Q: How does a nanobody grip a small site where short helices and loops mix charged side chains with cysteines and hydrophobic ones? The target is an HMA domain-containing protein from Pseudomonadota.

Target sequence: MSKFLATGAVMAFLFAAVPAHAETTTATLTVDKMSCVTCPLTVRKAMERVAGVIKVDVDYDSKTATVTFDDEQTSIDEIANASTEIGYPATPK

Starting nanobody: QVQLQESGGGLVQPGGSLRLSCAASGSVEKIRQMGWYRQPPGKQREWVATIVRGSFELYADSVKGRFAISRDNAKNTVYLQMNDLKPEDTAVYYCNAMSEDDESWGQGTQVTVSS

Predicted starting complex, target first:
């Protein structure tokens, strides 16, 4: 007969803490209407204001923006909208 | 088409201030952003500041903290407040407006900073 130490009440605290599983994602968007000397800077600043965006690289010659972001905080669509709302329509590729 | 008219230039001593105005007329509802450029004597035109509708203001590093761009939407007018002026700010200042795929430029206003 085993006495049992049913102490299985160890609670693993499920503090599971949640996994702050922040994965960074890199994606490219096309960005229209960049026809001025400040257009790439304007687009970059608009996208950088989106919380969760880590890096924005705007290429004037190809009319694209490449963004690196935390996909738990934002999405490619939110980033595209930030540019579109200030007059530079952006579409995920 | 958009027409732009600058005003407010003049002669000022170092450390002084000027406010430039740029009034827009024509198809103003299509304007997406407006800005200021300048051409110093013997040099190429260079960007100074931009204001984007409903969003934010951008400045060249050489003028940050001294110049402020603003817009009066009711008058379709953009201003450049220039403070702590220096001789190197001497230039013709041009207003610029971007609407869709098109750019419009004003005729320019002279700013001279000299003791």
């Amino acid at each position: 007969m085993s006495k049992f130490l049913a102490t299985g009440a160890v609670m693993a605290f499920l503090f599971a803490a949640v996994p702050a599983h922040a994965e960074t994602t890199t994606a490219t968007l096309t960005v229209d209407k960049m026809s001025c000397v400040t257009c790439p800077l304007t687009v970059r600043k608009a996208m950088e204001r989106v919380a969760g965006v880590i890096k924005v690289d705007v290429d004037y010659d190809s009319k694209t923006a490449t963004v690196t972001f935390d996909d738990e905080q934002t999405s490619i669509d939110e980033i595209a909208n930030a540019s579109t709302e200030i007059g530079y329509p952006a579409t995920p590729k | 088409q958009v027409q732009l008219q600058e005003s407010g230039g003049g002669l000022v001593q170092p450390g002084g201030s000027l406010r430039l105005s740029c009034a827009a007329s024509g198809s103003v509802e299509k304007i997406r952003q407006m800005g200021w450029y300048r051409q110093p004597p013997g040099k190429q035109r260079e960007w100074v500041a931009t204001i984007v509708r409903g969003s934010f203001e951008l400045y060249a590093d050489s003028v940050k903290g001294r110049f402020a761009i603003s817009r009066d939407n009711a008058k379709n007018t953009v201003y450049l407040q220039m403070n702590d002026l220096k001789p190197e700010d001497t230039a013709v200042y041009y207003c610029n407006a971007m609407s869709e795929d098109d750019e419009s430029w004003g005729q320019g206003t002279q700013v001279t900073v000299s003791s």

A: It has to cover the nonpolar surface while satisfying the polar groups around it. All structures and binding effects here are computed estimates, untested by experiment. Numbering is sequential along each chain, with no antibody scheme. Mutations are always in the binder, and each mutant is compared with the parent, the best design so far.

Q: R53 in CDR2 has no steady contact with the target. Does R53L tend to improve or spoil binding?

A: Neither, by prediction, so the parent stays. L53 also makes no steady contact, which may explain the indifference. Elsewhere, binder R32 stops packing against target K33, and binder L58 against target T42.

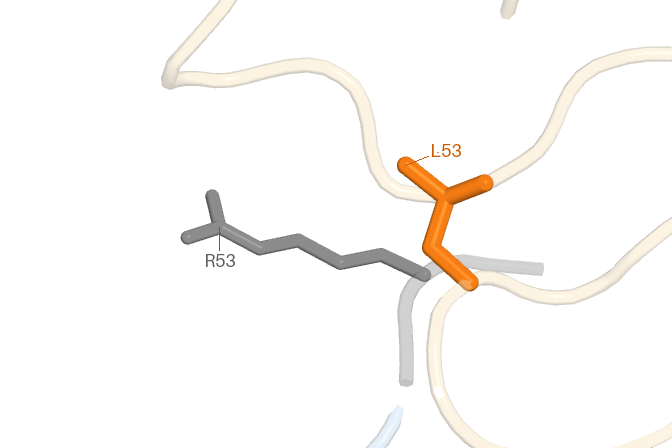
R53L, with no target residue near enough to draw; close-ups show the old side chain in gray, the new in orange and target residues in blue. Dashes in these pictures mark polar contacts in a single prediction; the discussion ignores those that don't recur across predictions.

Q: F56 in CDR2 lies against target T42, K45, A46, R49 and I86. Is F56E a poorer binder than the parent?

A: Yes, it is predicted to be poorer, with no reliable pose. Glutamate might seem suited to the target's lysine and arginine, but the ring probably uses their hydrocarbon stems as part of a nonpolar patch.

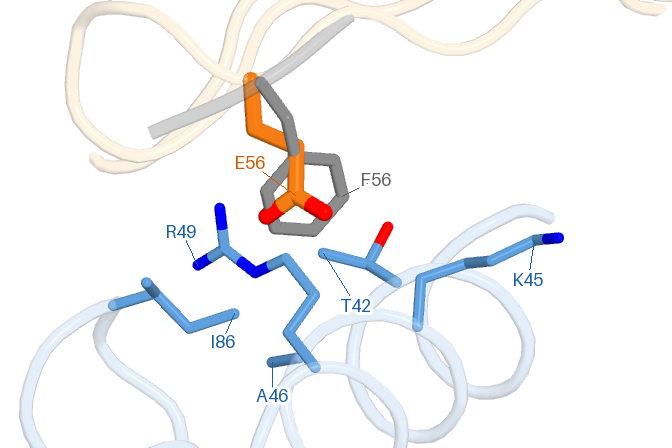
F56E overlaid on the parent's pose, by target T42, K45, A46, R49 and I86.

Q: V52 in CDR2 rests on target I86. Is V52A bad news for binding?

A: The prediction is neutral, and it is not kept. A52 only grazes target T42 and I86. Binder Y37 gains a hydrogen bond to target T38, while binder R32 loses one to the target K33 backbone. Valine's extra bulk seems dispensable.

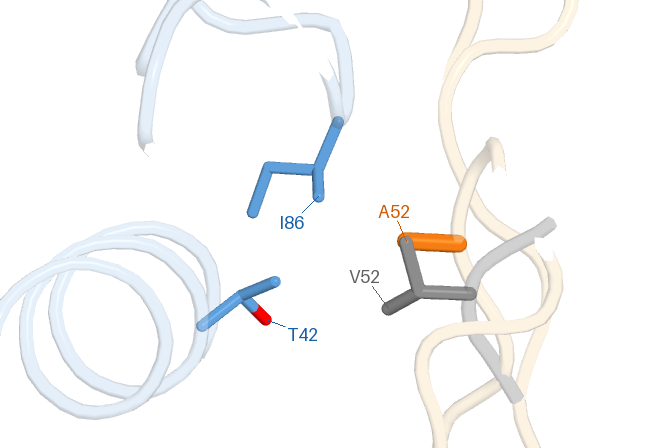
V52A beside target T42 and I86.

Q: R32 in CDR1 hydrogen-bonds to the backbone of target K33 and G87 and packs against both and Y88. S55 in CDR2 has no steady contact, and E100 in CDR3 brushes target K33 and S35. Is R32D with S55T and E100S affinity-enhancing, affinity-reducing or neutral?

A: Affinity-reducing in the model, and the pose becomes uncertain. Aspartate cannot donate arginine's hydrogen bonds, but the blame cannot be assigned among three mutations.

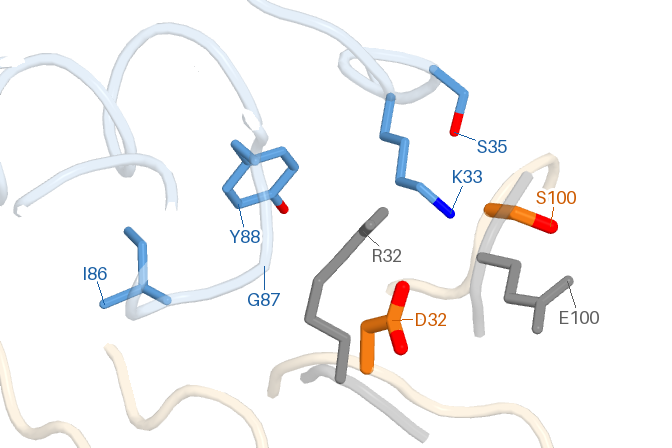
R32D and E100S near target K33, S35, I86, G87 and Y88.

Q: T50 in CDR2 just grazes target T38. Is binding lower or higher after T50A?

A: Predicted binding is lower, with no dependable pose. So light a contact hardly explains that; threonine may instead support the strand leading into CDR2.

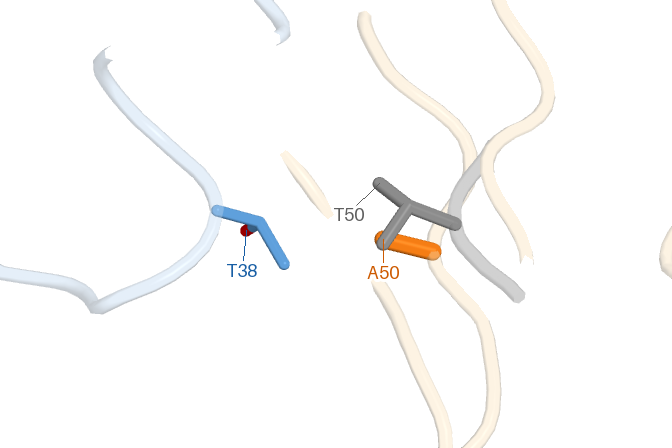
T50A beside target T38.

Q: E103 in CDR3 lightly touches target C36. Does E103F improve or spoil binding?

A: It is expected to spoil it, and the binder finds no convincing position. The contacts offer little explanation, though a large ring may crowd the target's cysteine loop.

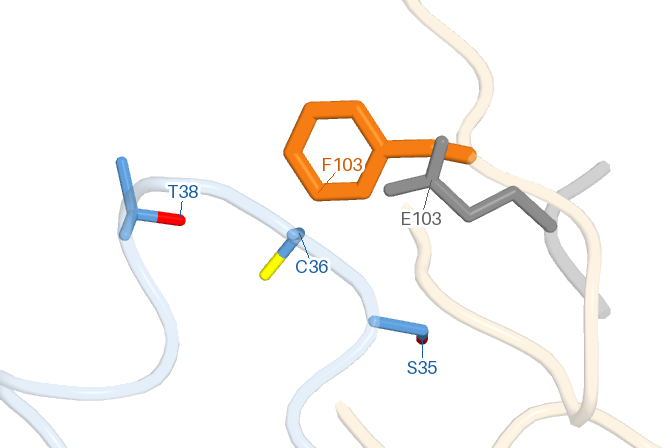
E103F near target S35, C36 and T38.

Q: Returning to T50 and its slight touch on target T38, does T50P bind more poorly than the parent?

A: Yes, by prediction, and its placement is unreliable. Proline lacks a backbone NH and could distort the strand. Like alanine, it also removes threonine's hydroxyl and branching.

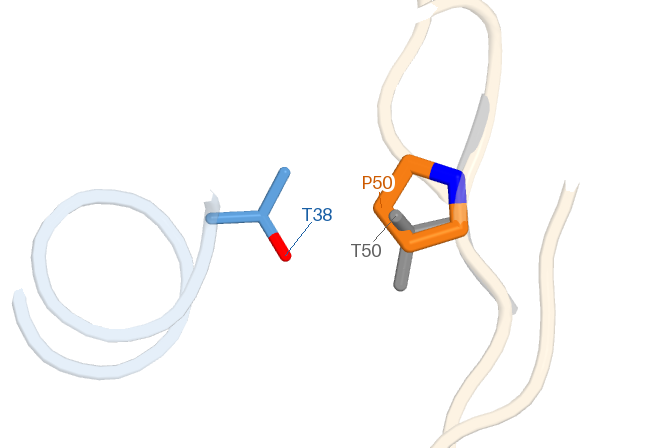
T50P overlaid on the parent's pose, by target T38.

Q: R32 spans target K33, G87 and Y88. Is R32T alone bad news?

A: Yes, modelled binding suffers, and no clear pose emerges. Threonine is probably too short and polar to cover target G87 and Y88.

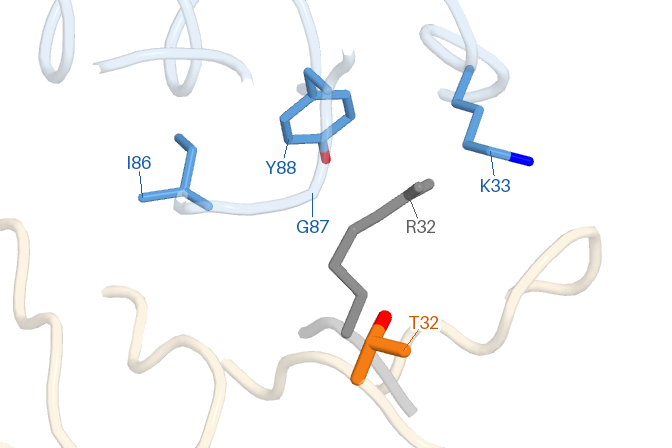
R32T near target K33, I86, G87 and Y88.

Q: Q33 in the binder's CDR1 hydrogen-bonds to target T38 and Y88. How would you classify Q33R?

A: As affinity-reducing in the prediction, with no trustworthy pose. Glutamine's amide can both donate and accept hydrogen bonds, which suits two hydroxyls. Arginine only donates, and is probably too long here.

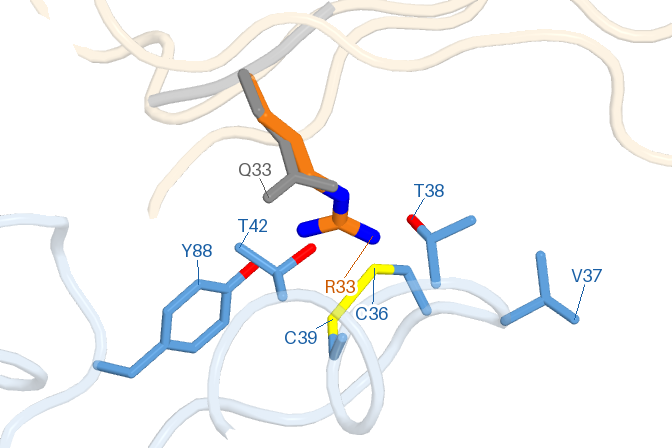
Q33R overlaid on the parent's pose, among target C36, T38, C39, T42 and Y88.

Q: L58 in CDR2 sits against target L41, T42 and K45. Is binding lower or higher after L58F?

A: Essentially the same in the model, so the parent stands. F58 contacts target T42, K45, A46, R49 and I86. Binder F56 gives up target A46 and R49 while reaching E85, and binder Q33 loses its bond to target T38. The rings seem to redistribute the same patch without net gain.

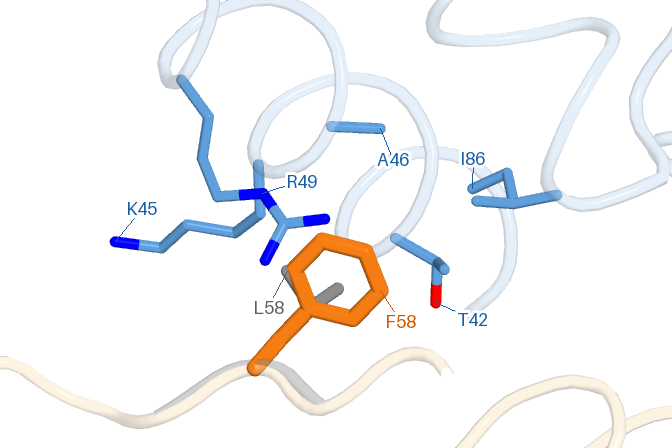
L58F, with the old binder overlaid on the new pose, by target T42, K45, A46, R49 and I86.

Q: R32 holds the target's G87 region, while F56 and L58 cover the helix bearing target T42 and K45. Do R32L, F56G and L58I together improve or spoil binding?

A: They are predicted to spoil it, leaving the pose in doubt. Glycine removes the broadly packed ring, a plausible cause, though this mutant does not isolate it.

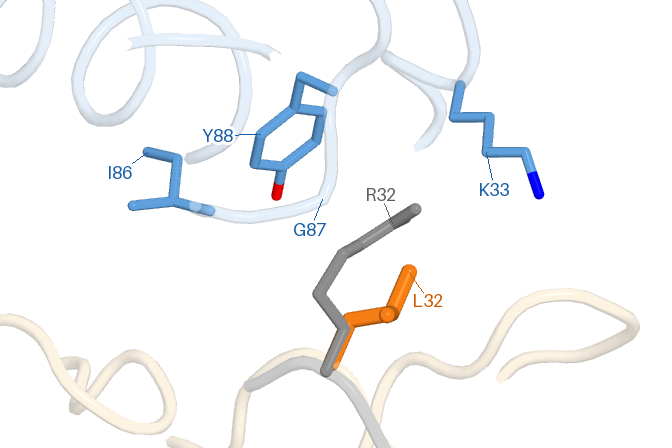
R32L overlaid on the parent's pose, near target K33, I86, G87 and Y88.

Q: Is F56S alone, replacing the ring on that helix and target I86, a poorer binder?

A: Yes, the model rates it poorer and cannot place it confidently. Neutral serine fares badly just as glutamate does, which points to lost nonpolar surface as the shared problem.

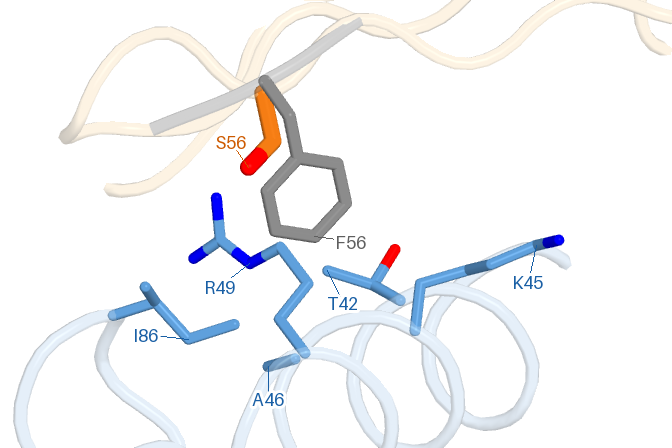
F56S overlaid on the parent's pose, by target T42, K45, A46, R49 and I86.

Q: V52 touches target I86. Is V52L bad news?

A: Yes, predicted binding suffers, with no settled pose. Since alanine is tolerated, the space probably has a size limit that leucine exceeds.

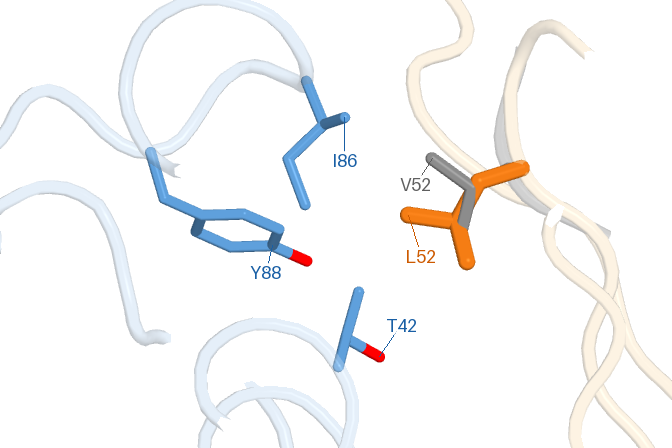
V52L near target T42, I86 and Y88.

Q: R32 meets target K33, G87 and Y88, T50 grazes target T38, and F56 covers the helical patch. How do R32F, T50P and F56E classify together?

A: Affinity-reducing, by prediction, without a credible pose. T50P and F56E are each unfavorable alone, so little can be learned about R32F.

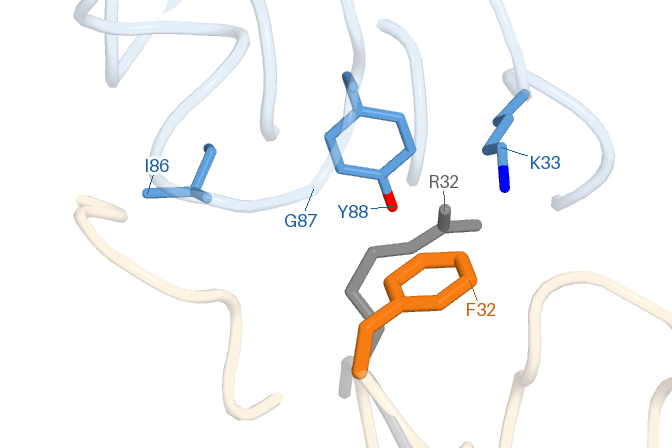
R32F overlaid on the parent's pose, near target K33, I86, G87 and Y88.

Q: D102 in CDR3 makes no steady target contact. Is binding lower or higher after D102G?

A: Higher in the model, and this mutant becomes the parent. G102 makes no steady contact either, but binder M98 now reaches target C39 and binder Y37 hydrogen-bonds to target T38, while binder L58 leaves target T42. Glycine's flexibility may let CDR3 settle closer.

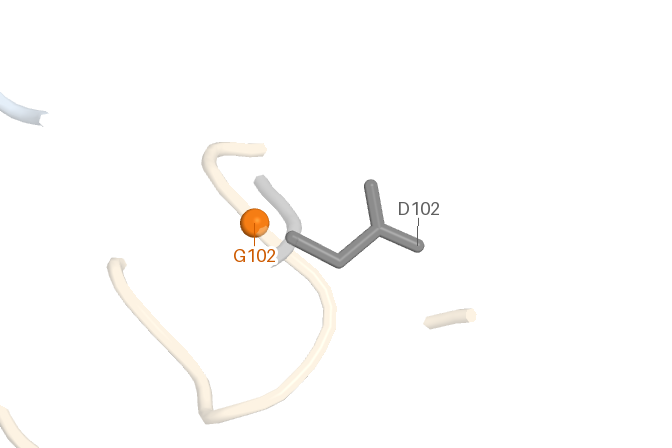
D102G, with no target residue near enough to draw.

Q: In this parent, R32 packs against target K33, G87 and Y88, bonds to the G87 backbone and lies near K33's like charge. V52 touches target T42 and I86, and F56 covers target T42, K45, A46 and R49. Do R32L, V52A and F56S improve or spoil binding?

A: They spoil predicted binding badly, and no pose is reliable. F56S is the likeliest cause, given its earlier effect alone, but the others may contribute.

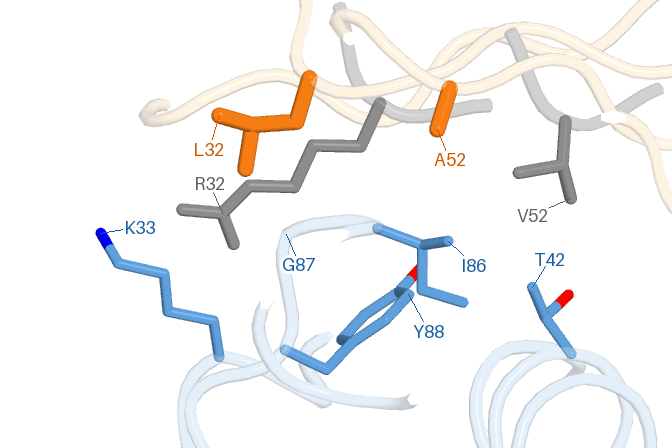
R32L and V52A near target K33, T42, I86, G87 and Y88.

Q: S55 in CDR2 now hydrogen-bonds to target R49. Is S55Y a poorer binder than the parent?

A: No, it is predicted to be far better, and it becomes the parent. Y55 bonds to target R49 through its own backbone and packs against target E85 and I86. The ring probably extends the interface onto helix surface that serine cannot reach.

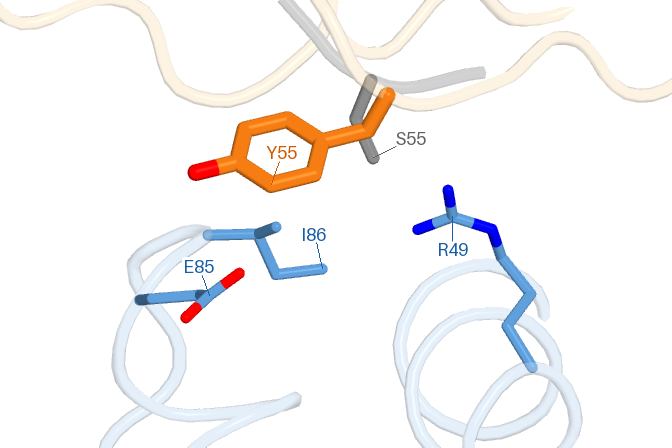
S55Y beside target R49, E85 and I86.

Q: R53 still has no steady target contact. Is R53L bad news in this parent?

A: Yes, computed binding suffers greatly. L53 makes no steady contact, but binder R32 loses its packing and backbone hydrogen bond with target K33, along with the like-charge proximity. Those changes hardly explain so large a drop. A mutation that is neutral in one parent can be costly in another.

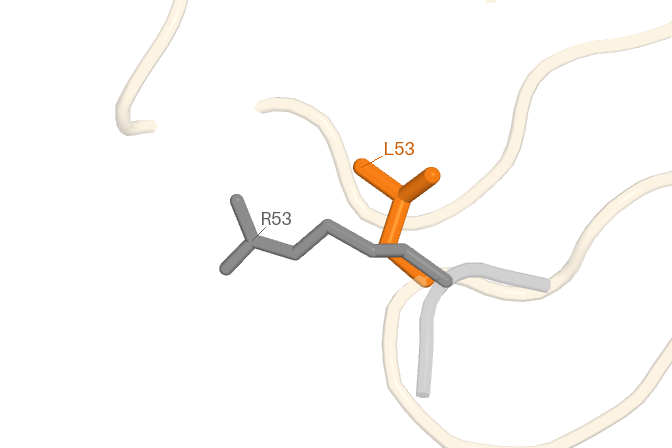
R53L in the Y55 parent, with no target residue near enough to draw.

Q: R32 bonds to the backbone of target K33 and G87, packs against them and Y88, and sits near K33's positive charge. L58 touches target L41 and K45, and M98 in CDR3 covers target S35, C36 and C39. How do R32L, L58I and M98F classify together?

A: Affinity-enhancing, by prediction, and all three are kept. L32 still packs against target G87 and Y88, giving up the hydrogen bonds but shedding the like-charge pairing. I58 keeps leucine's contacts, and F98 adds target Y88 to methionine's. Binder Y55 gains a hydrogen bond to the target E85 backbone, and binder F56 regains target I86. Less repulsion and more aromatic packing could both help, but no single mutation can be credited.

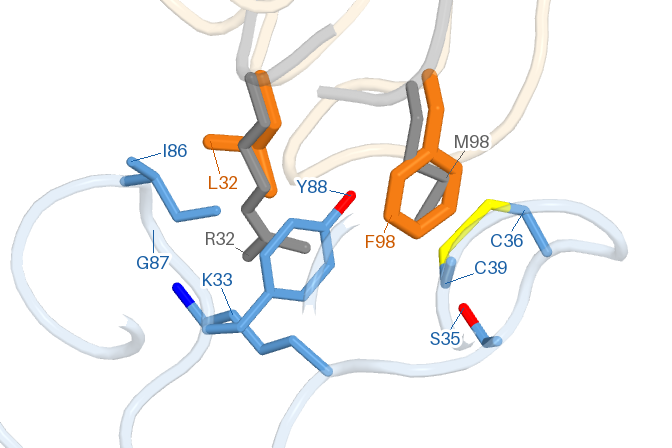
M98F and R32L near target K33, S35, C36, C39, G87 and Y88.

Q: Which design is best overall?

A: That last mutant, carrying R32L, S55Y, L58I, M98F and D102G. It is predicted to bind far better than the start, with a confidently modelled interface.

Final nanobody: QVQLQESGGGLVQPGGSLRLSCAASGSVEKILQMGWYRQPPGKQREWVATIVRGYFEIYADSVKGRFAISRDNAKNTVYLQMNDLKPEDTAVYYCNAFSEDGESWGQGTQVTVSS

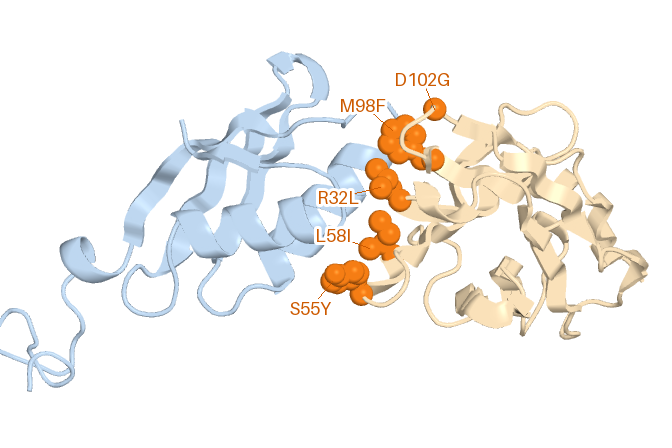
The final complex, with the target pale blue, the binder pale orange and side chains that differ from the start as orange spheres.

Q: What does this target want from a binder?

A: The predictions favor broad nonpolar coverage of its helices: aromatic F56 across target T42, K45, A46, R49 and I86, Y55 against target E85 and I86, and W47 and a hydrophobic residue at 58 beside target L41. Binder Q33 supplies a neutral amide for the hydroxyls of target T38, T42 and Y88. At the loops, the best design puts L32 on target G87 and Y88 and F98 over the cysteines, though these are supported only together with I58.

They also favor a small side chain at binder position 52, glycine at 102, and keeping T50, R53 and E103. They disfavor polar replacements for F56, threonine at 32, arginine at 33, leucine at 52 and phenylalanine at 103.